How a nanobody's contact residues shape its predicted fit to AlpA

The target here is a putative DNA-binding transcriptional regulator, AlpA, from Nocardiopsaceae; the sequence used may be only one domain of it. The binder is a nanobody of 116 residues. Every verdict on binding below comes from a computed score of a modelled interface, so nothing here was measured in a lab.

Target sequence: MNSATVPRVLDSGQEHTVPQPRHMQSLWSVQDAAAFLGLPVKTPYQWRYLETGPPSHRIGRHIRYDPAEVHSWVLQQP
Starting nanobody: QVQLQESGGGLVQPGGSLRLSCAASGDVSSINAIGWYRQSPGKQRELVATIISTGRTSHVYSVKGRFTISRENAKNAWYLQMNSLKPEDTGVYYCHAVLRGYRQSWGQGTQVTVSS

Both chains are numbered straight through from their first residue, not by an antibody scheme. In the starting model, the nanobody lay across target helices carrying D32, F36, H71, V74 and L75, plus the nearby loop around S26 and W28. From CDR1, N32 and A33 rested on target F36. CDR2 covered W28 and H71, with R56 forming a salt bridge to D32. In CDR3, V98 sat against F36 and V74, while Y102 reached L39, W47 and W73. Framework residues joined in too: Y37 hydrogen-bonded to H71, and L47 sat against M24, A68 and H71.

Round 1 was T50F, in CDR2. T50 touched target W28 and H71 and hydrogen-bonded to H71. The swap was predicted to be strongly deleterious, so the starting design stayed the running best. The model found no dependable placement for F50. Phenylalanine is much bulkier and can't make the side-chain hydrogen bond, which probably hurt beside H71.

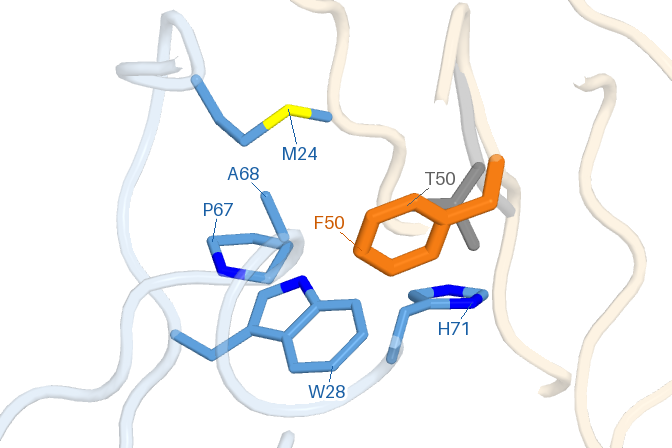
Close-up of T50F with target residues M24, W28, P67, A68 and H71; the old side chain is gray, the new one orange and the target blue. Only one of the repeated predictions is pictured each time, with dashes for its possible hydrogen bonds; a bond that most other predictions lack is treated as absent in the text.

Round 2 moved to CDR1 with N32I. N32 lay against target F36. In silico, the variant underperformed by a wide margin and was dropped. I32 had no reliable position in the model. A greasy side chain might have been expected to like F36, so the contacts alone don't explain the result.

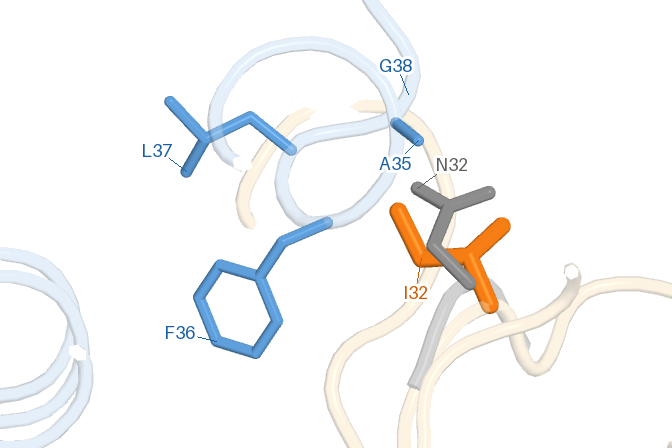
Close-up of N32I with target residues A35, F36, L37 and G38.

Round 3 went back to position 50 with T50S, a smaller side chain that keeps the hydroxyl. T50 was still touching W28 and H71, with its hydrogen bond to H71. This time predicted binding was stronger, and S50 entered the running best. S50 kept the H71 hydrogen bond and contact but gave up W28. Elsewhere, the backbones of G101 and Y102 both paired with the backbone of target L37, while T57 and S58 lost their hydrogen bonds to S26. The smaller residue may simply have let the nanobody settle better.

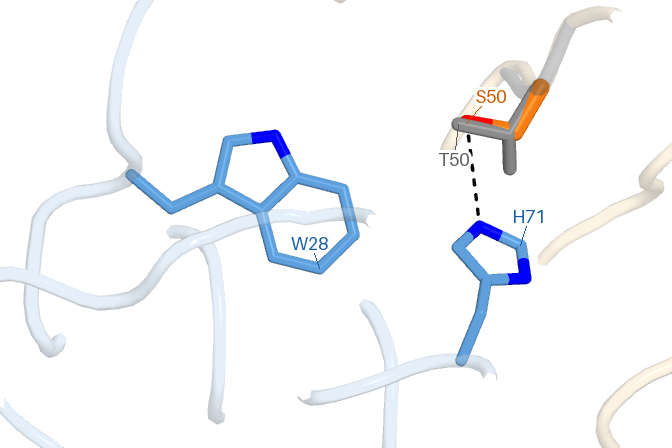
Close-up of T50S with target residues W28 and H71.

Round 4 paired two CDR2 swaps, S50T and S58Q. S50 was hydrogen-bonded to H71, and S58 only grazed M24, W28 and P67. The pair came out far behind in the prediction, and S50 and S58 were kept. T50 still held H71, and Q58 gained a hydrogen bond and packing on W28. The listed contacts therefore don't show what went wrong, and the two swaps can't be separated.

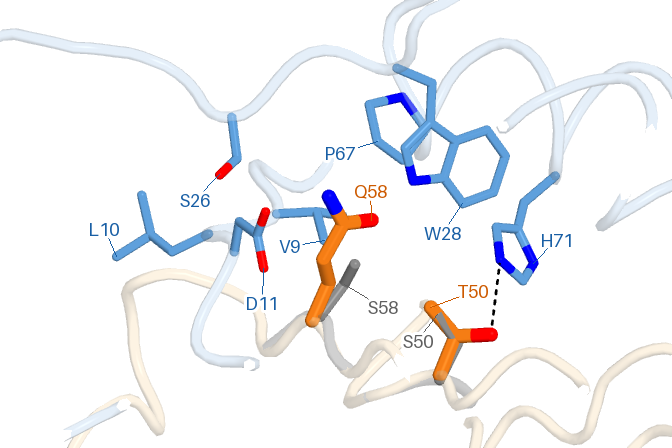
Close-up of S50T and S58Q with target residues V9, L10, D11, S26, W28, P67 and H71.

Round 5 combined A33K and G35N in CDR1. A33 sat against target F36, and G35 made only marginal contact with H71. The modelled interaction got much weaker, leaving the running best unchanged. Neither new side chain could be placed with any certainty. Putting a charged lysine where a small alanine met an aromatic ring is a plausible problem, but G35N came along with it.

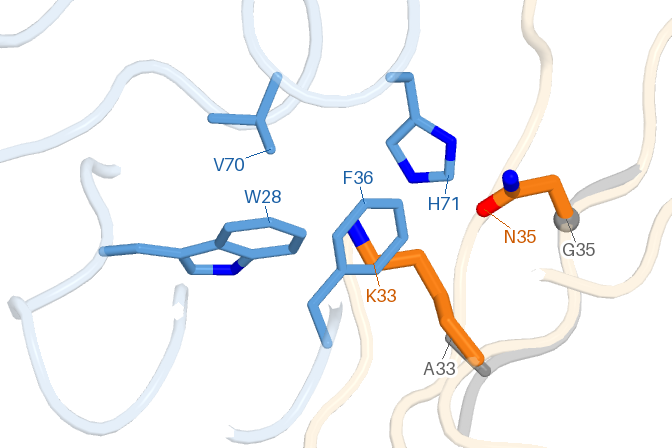
Close-up of A33K and G35N with target residues W28, F36, V70 and H71.

Round 6 tested R56V in CDR2. R56 was busy: a salt bridge to target D32, hydrogen bonds to S26 and the backbone of L27, and packing on W28. Even so, the swap was predicted to be neutral, and R56 stayed. V56 made only light contact with W28 and D32, while I52 picked up A35 and S58 gained a hydrogen bond to W28. Those gains may have offset the lost polar contacts.

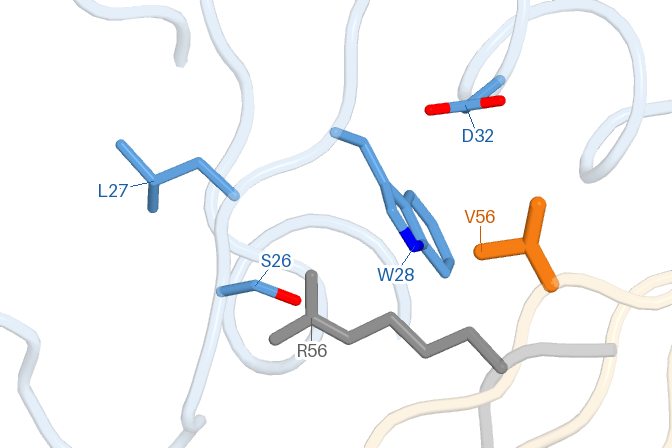
Close-up of R56V with target residues S26, L27, W28 and D32.

Round 7 was V98N in CDR3, where V98 packed on target F36. Predicted binding was much weaker, and V98 remained. N98 still lay on F36 and even hydrogen-bonded to its backbone, but S50 lost its hydrogen bond to H71 and G101 its pairing with L37. A polar amide is probably a poor match for this greasy contact.

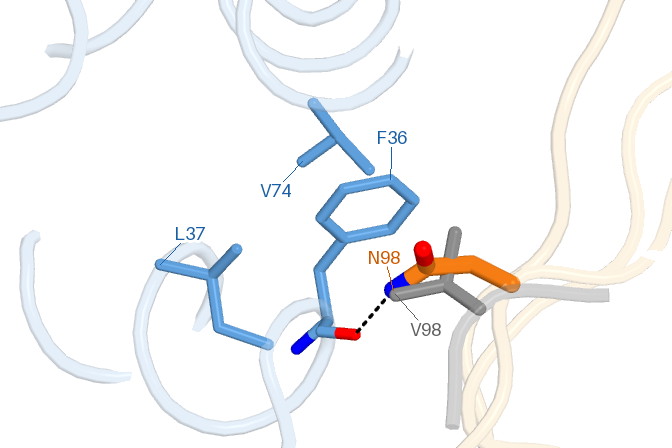
Close-up of V98N with target residues F36, L37 and V74.

Round 8 was Y102S, also in CDR3. Y102 covered L37, L39, W47, W73 and Q77 and paired with L37 through its backbone. The variant fell far behind in silico and was set aside. The whole nanobody shifted, leaving S102 with only a slight touch on P78. Serine is likely too small and polar to replace all that aromatic contact.

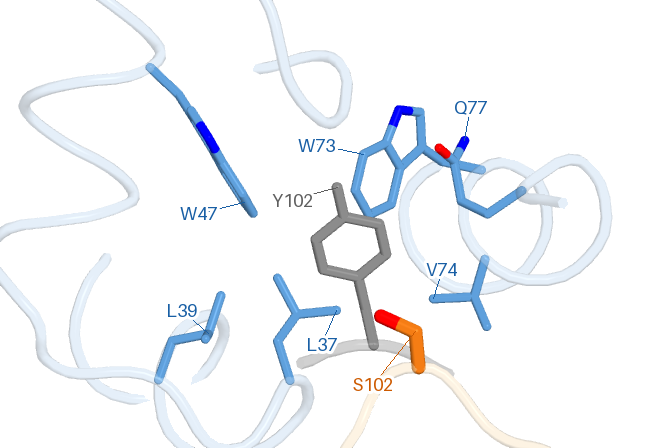
Close-up of Y102S with target residues L37, L39, W47, W73, V74 and Q77.

Round 9 put T54S in CDR2 together with Y102F in CDR3. T54 only brushed target A35, while Y102 had the broad contacts just described. The double swap was predicted to be deleterious, though less drastically than the previous one, and neither change was kept. S54 had no lasting contact. F102 stayed on L37, L39, W47 and W73 but lost Q77 and the backbone pairing with L37. Losing tyrosine's hydroxyl may have mattered, but T54S can't be ruled out as a contributor.

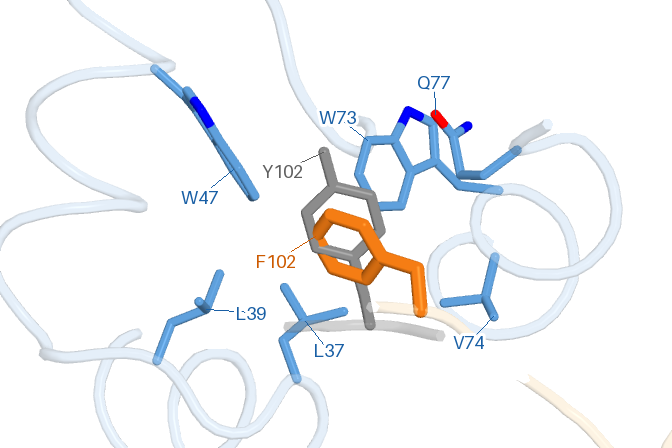
Close-up of Y102F with target residues L37, L39, W47, W73, V74 and Q77.

Round 10 joined N32Q in CDR1 with I52F in CDR2. N32 contacted F36 and G38, and I52 nestled against W28, D32 and F36. The modelled interaction weakened greatly, so both original residues stayed. The model had no trustworthy position for either replacement. Both are larger than what they replaced, so crowding is a fair guess, with no way to divide the blame.

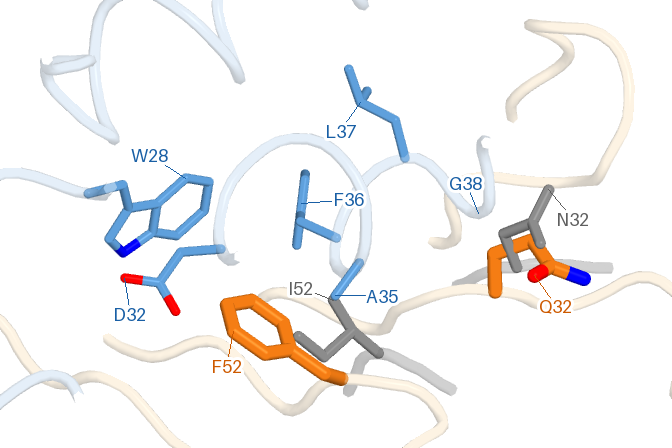
Close-up of N32Q and I52F with target residues W28, D32, A35, F36, L37 and G38.

Round 11 brought two large aromatics into CDR2, S50Y and S58W. S50 held H71 by a hydrogen bond, and S58 made slight contact with M24, W28 and P67. The pair badly underperformed in silico and went no further. Y50 packed on F36 and H71 without the hydrogen bond, W58 lay on Q25 and P67, and R56 lost its contact with W28. Extra bulk seems to have disturbed its neighbors, though which residue did more is unknown.

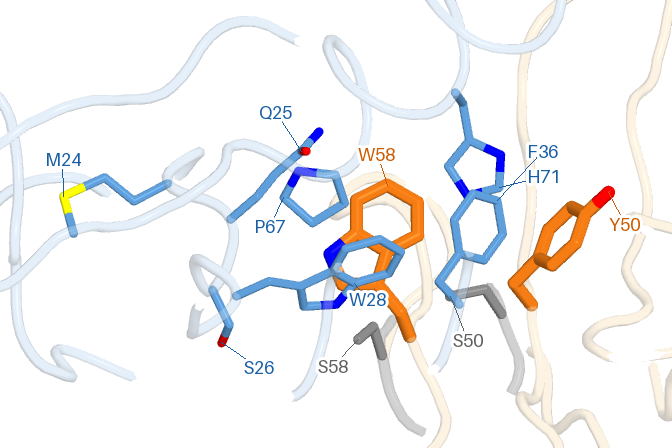
Close-up of S50Y and S58W with target residues M24, Q25, S26, W28, F36, P67 and H71.

Round 12 swapped H59L in CDR2 and Y102I in CDR3. H59 only skimmed M24 and Q25; Y102 still spanned L37, L39, W47, W73 and Q77. The double swap came out ahead in the prediction, and both changes joined the running best. L59 touched M24 and Q25 as lightly as before. I102 kept W47, W73 and Q77 but let go of L37 and L39, while the N32 side chain gained a hydrogen bond to the backbone of L37. Isoleucine is a reasonable greasy partner for the tryptophans, but the gain belongs to the pair.

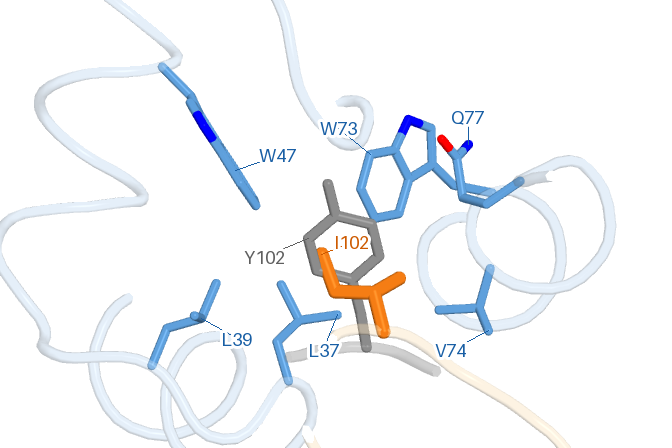
Close-up of Y102I with target residues L37, L39, W47, W73, V74 and Q77.

Round 13 isolated position 102 with I102T. I102 was resting on W47, W73 and Q77. Predicted binding was weaker, and I102 was retained. T102 kept W73 and Q77 but lost W47, and N32 lost its hydrogen bond to L37. Threonine is more polar and offers less greasy surface, which probably suits the tryptophans less.

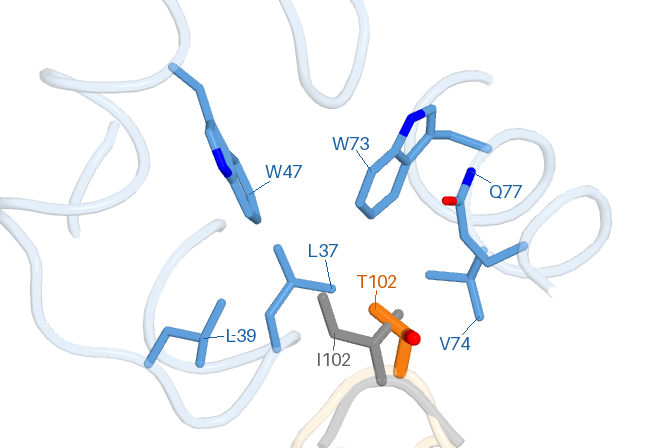
Close-up of I102T with target residues L37, L39, W47, W73, V74 and Q77.

Round 14 combined S50K in CDR2 with I102Y in CDR3. S50 hydrogen-bonded to H71, and I102 covered W47, W73 and Q77. The result was predicted to be severely deleterious, so the running best held. Neither side chain had a reliable modelled position. Tyrosine had been tolerated at 102 in earlier backgrounds, which casts suspicion on the long, charged lysine, but the pair doesn't prove it.

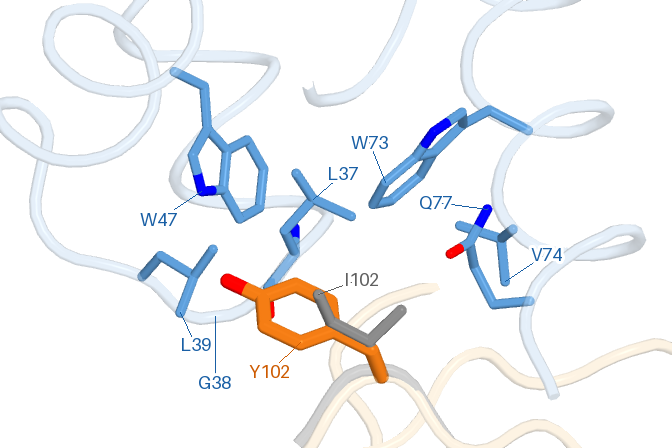
Close-up of I102Y with target residues L37, G38, L39, W47, W73, V74 and Q77.

Round 15 made two CDR2 swaps, R56L and S58V. R56 had its salt bridge to D32 and a hydrogen bond to the L27 backbone; S58 hydrogen-bonded to W28 and touched P67. In the prediction the variant was level with its parent, and it was not carried forward. L56 lay on W28 and D32, and V58 on W28 and P67. Greasy contact with W28 may have made up for the lost polar bonds.

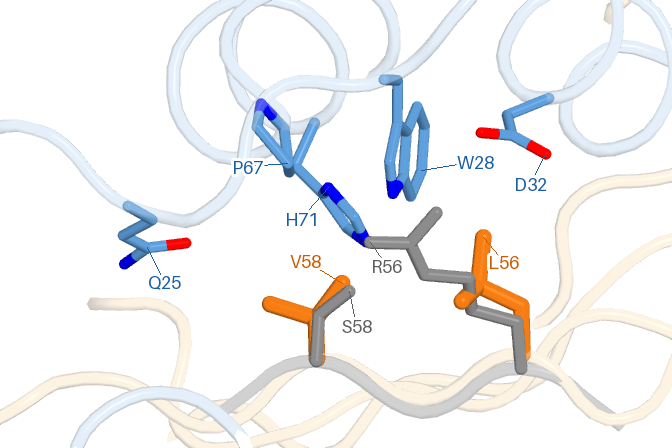
Close-up of R56L and S58V with target residues Q25, W28, D32, P67 and H71.

Round 16 revisited the same two positions with R56V and S58A. The starting contacts were the same: R56 on D32 and the L27 backbone, S58 on W28 and P67. The modelled interaction got stronger, and V56 and A58 became part of the running best. V56 packed on W28 and D32, A58 on W28 and P67, and the backbones of T57 and V60 gained hydrogen bonds to W28 and Q25. Compact, nonpolar side chains seem to fit beside W28, though the credit is shared.

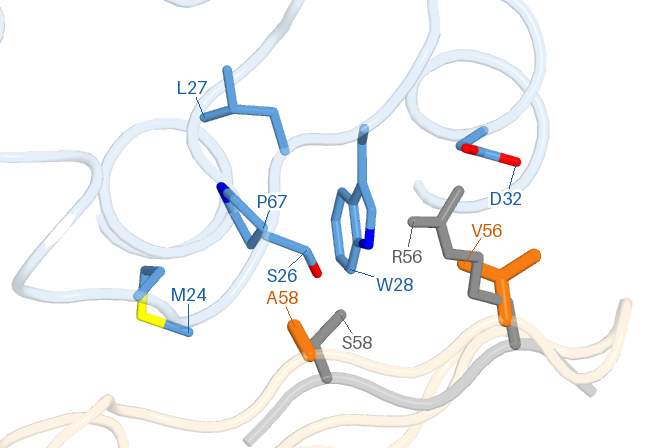
Close-up of R56V and S58A with target residues M24, S26, L27, W28, D32 and P67.

Round 17 tried L59V in CDR2 with V98Q in CDR3. L59 paired with Q25 through its backbone, and V98 sat on F36. The combination trailed far behind in silico, and both changes were rejected. V59 kept the backbone pairing, and Q98 reached F36 and V74, but V56 and A58 lost contact with W28. As with asparagine, a polar amide at 98 is a likely culprit, though L59V shares the doubt.

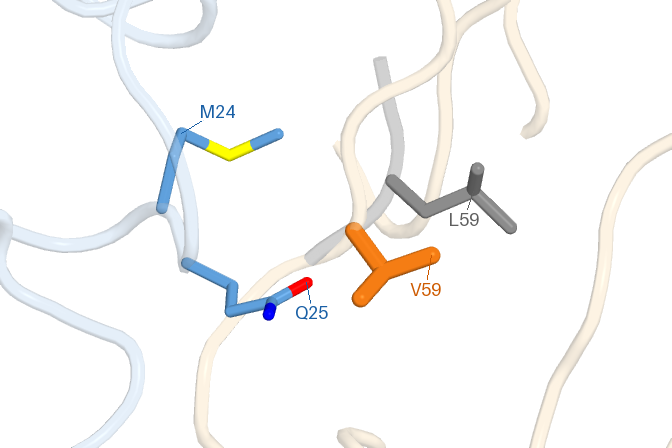
Close-up of L59V with target residues M24 and Q25.

Round 18 combined S50T and A58N in CDR2. S50 held H71, and A58 rested on W28 and P67. Predicted binding was far weaker, so S50 and A58 stayed. T50 kept its H71 contacts, and N58 even added hydrogen bonds to S26 and W28. However, V56 lost W28 and D32, and the T57 backbone lost its bond to W28. The new polar bonds may not have repaid that disruption.

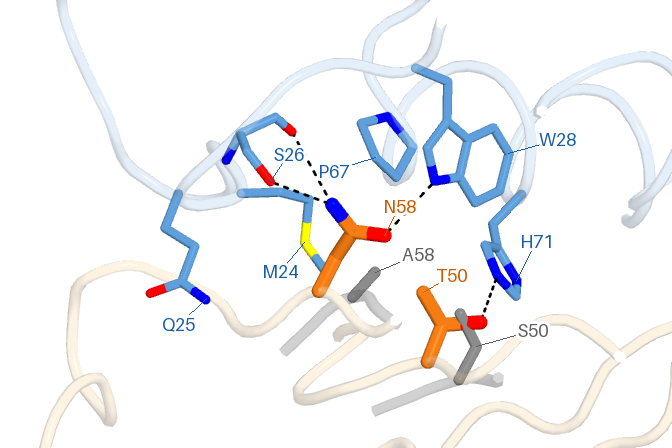
Close-up of S50T and A58N with target residues M24, Q25, S26, W28, P67 and H71.

The best design overall was therefore the one from round 16, which carries T50S, R56V, S58A, H59L and Y102I. Its predicted binding is far stronger than the starting design's.

Final nanobody: QVQLQESGGGLVQPGGSLRLSCAASGDVSSINAIGWYRQSPGKQRELVASIISTGVTALVYSVKGRFTISRENAKNAWYLQMNSLKPEDTGVYYCHAVLRGIRQSWGQGTQVTVSS

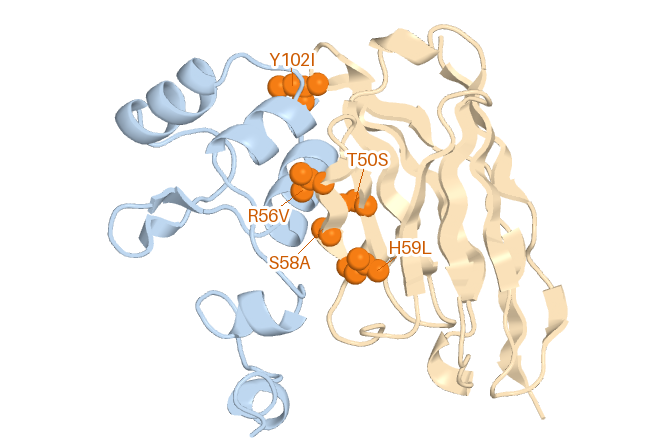
The whole final complex, with the target pale blue, the binder pale orange and the side chains that differ from the start shown as orange spheres.

So what does this target want from a binder? The predictions favor a small hydroxyl residue at position 50, beside target H71. Serine beat threonine when tested alone, phenylalanine failed alone, and tyrosine and lysine failed in pairs. Next to W28, they favor compact, nonpolar residues at 56 and 58. The salt bridge from R56 to D32 looked dispensable, since valine alone was neutral there, and valine gained only together with A58. Glutamine, asparagine and tryptophan at 58 all lost, but always alongside a change at 50.

Against F36, valine is the safe choice at 98: asparagine failed alone and glutamine failed in a pair. Keeping N32 also looks wise, since isoleucine failed alone and glutamine failed beside I52F. A33 and I52 are best left as they are, though their replacements were only tested in pairs. At 102, facing W47 and W73, a sizeable greasy or aromatic side chain is favored. Isoleucine beat threonine directly, and serine in place of tyrosine was very costly, but isoleucine's edge over tyrosine was never tested apart from H59L. The main things to avoid are bulk or charge near H71 and small polar residues facing the tryptophans. A new hydrogen bond is no guarantee either, as V98N showed by gaining one and still losing badly.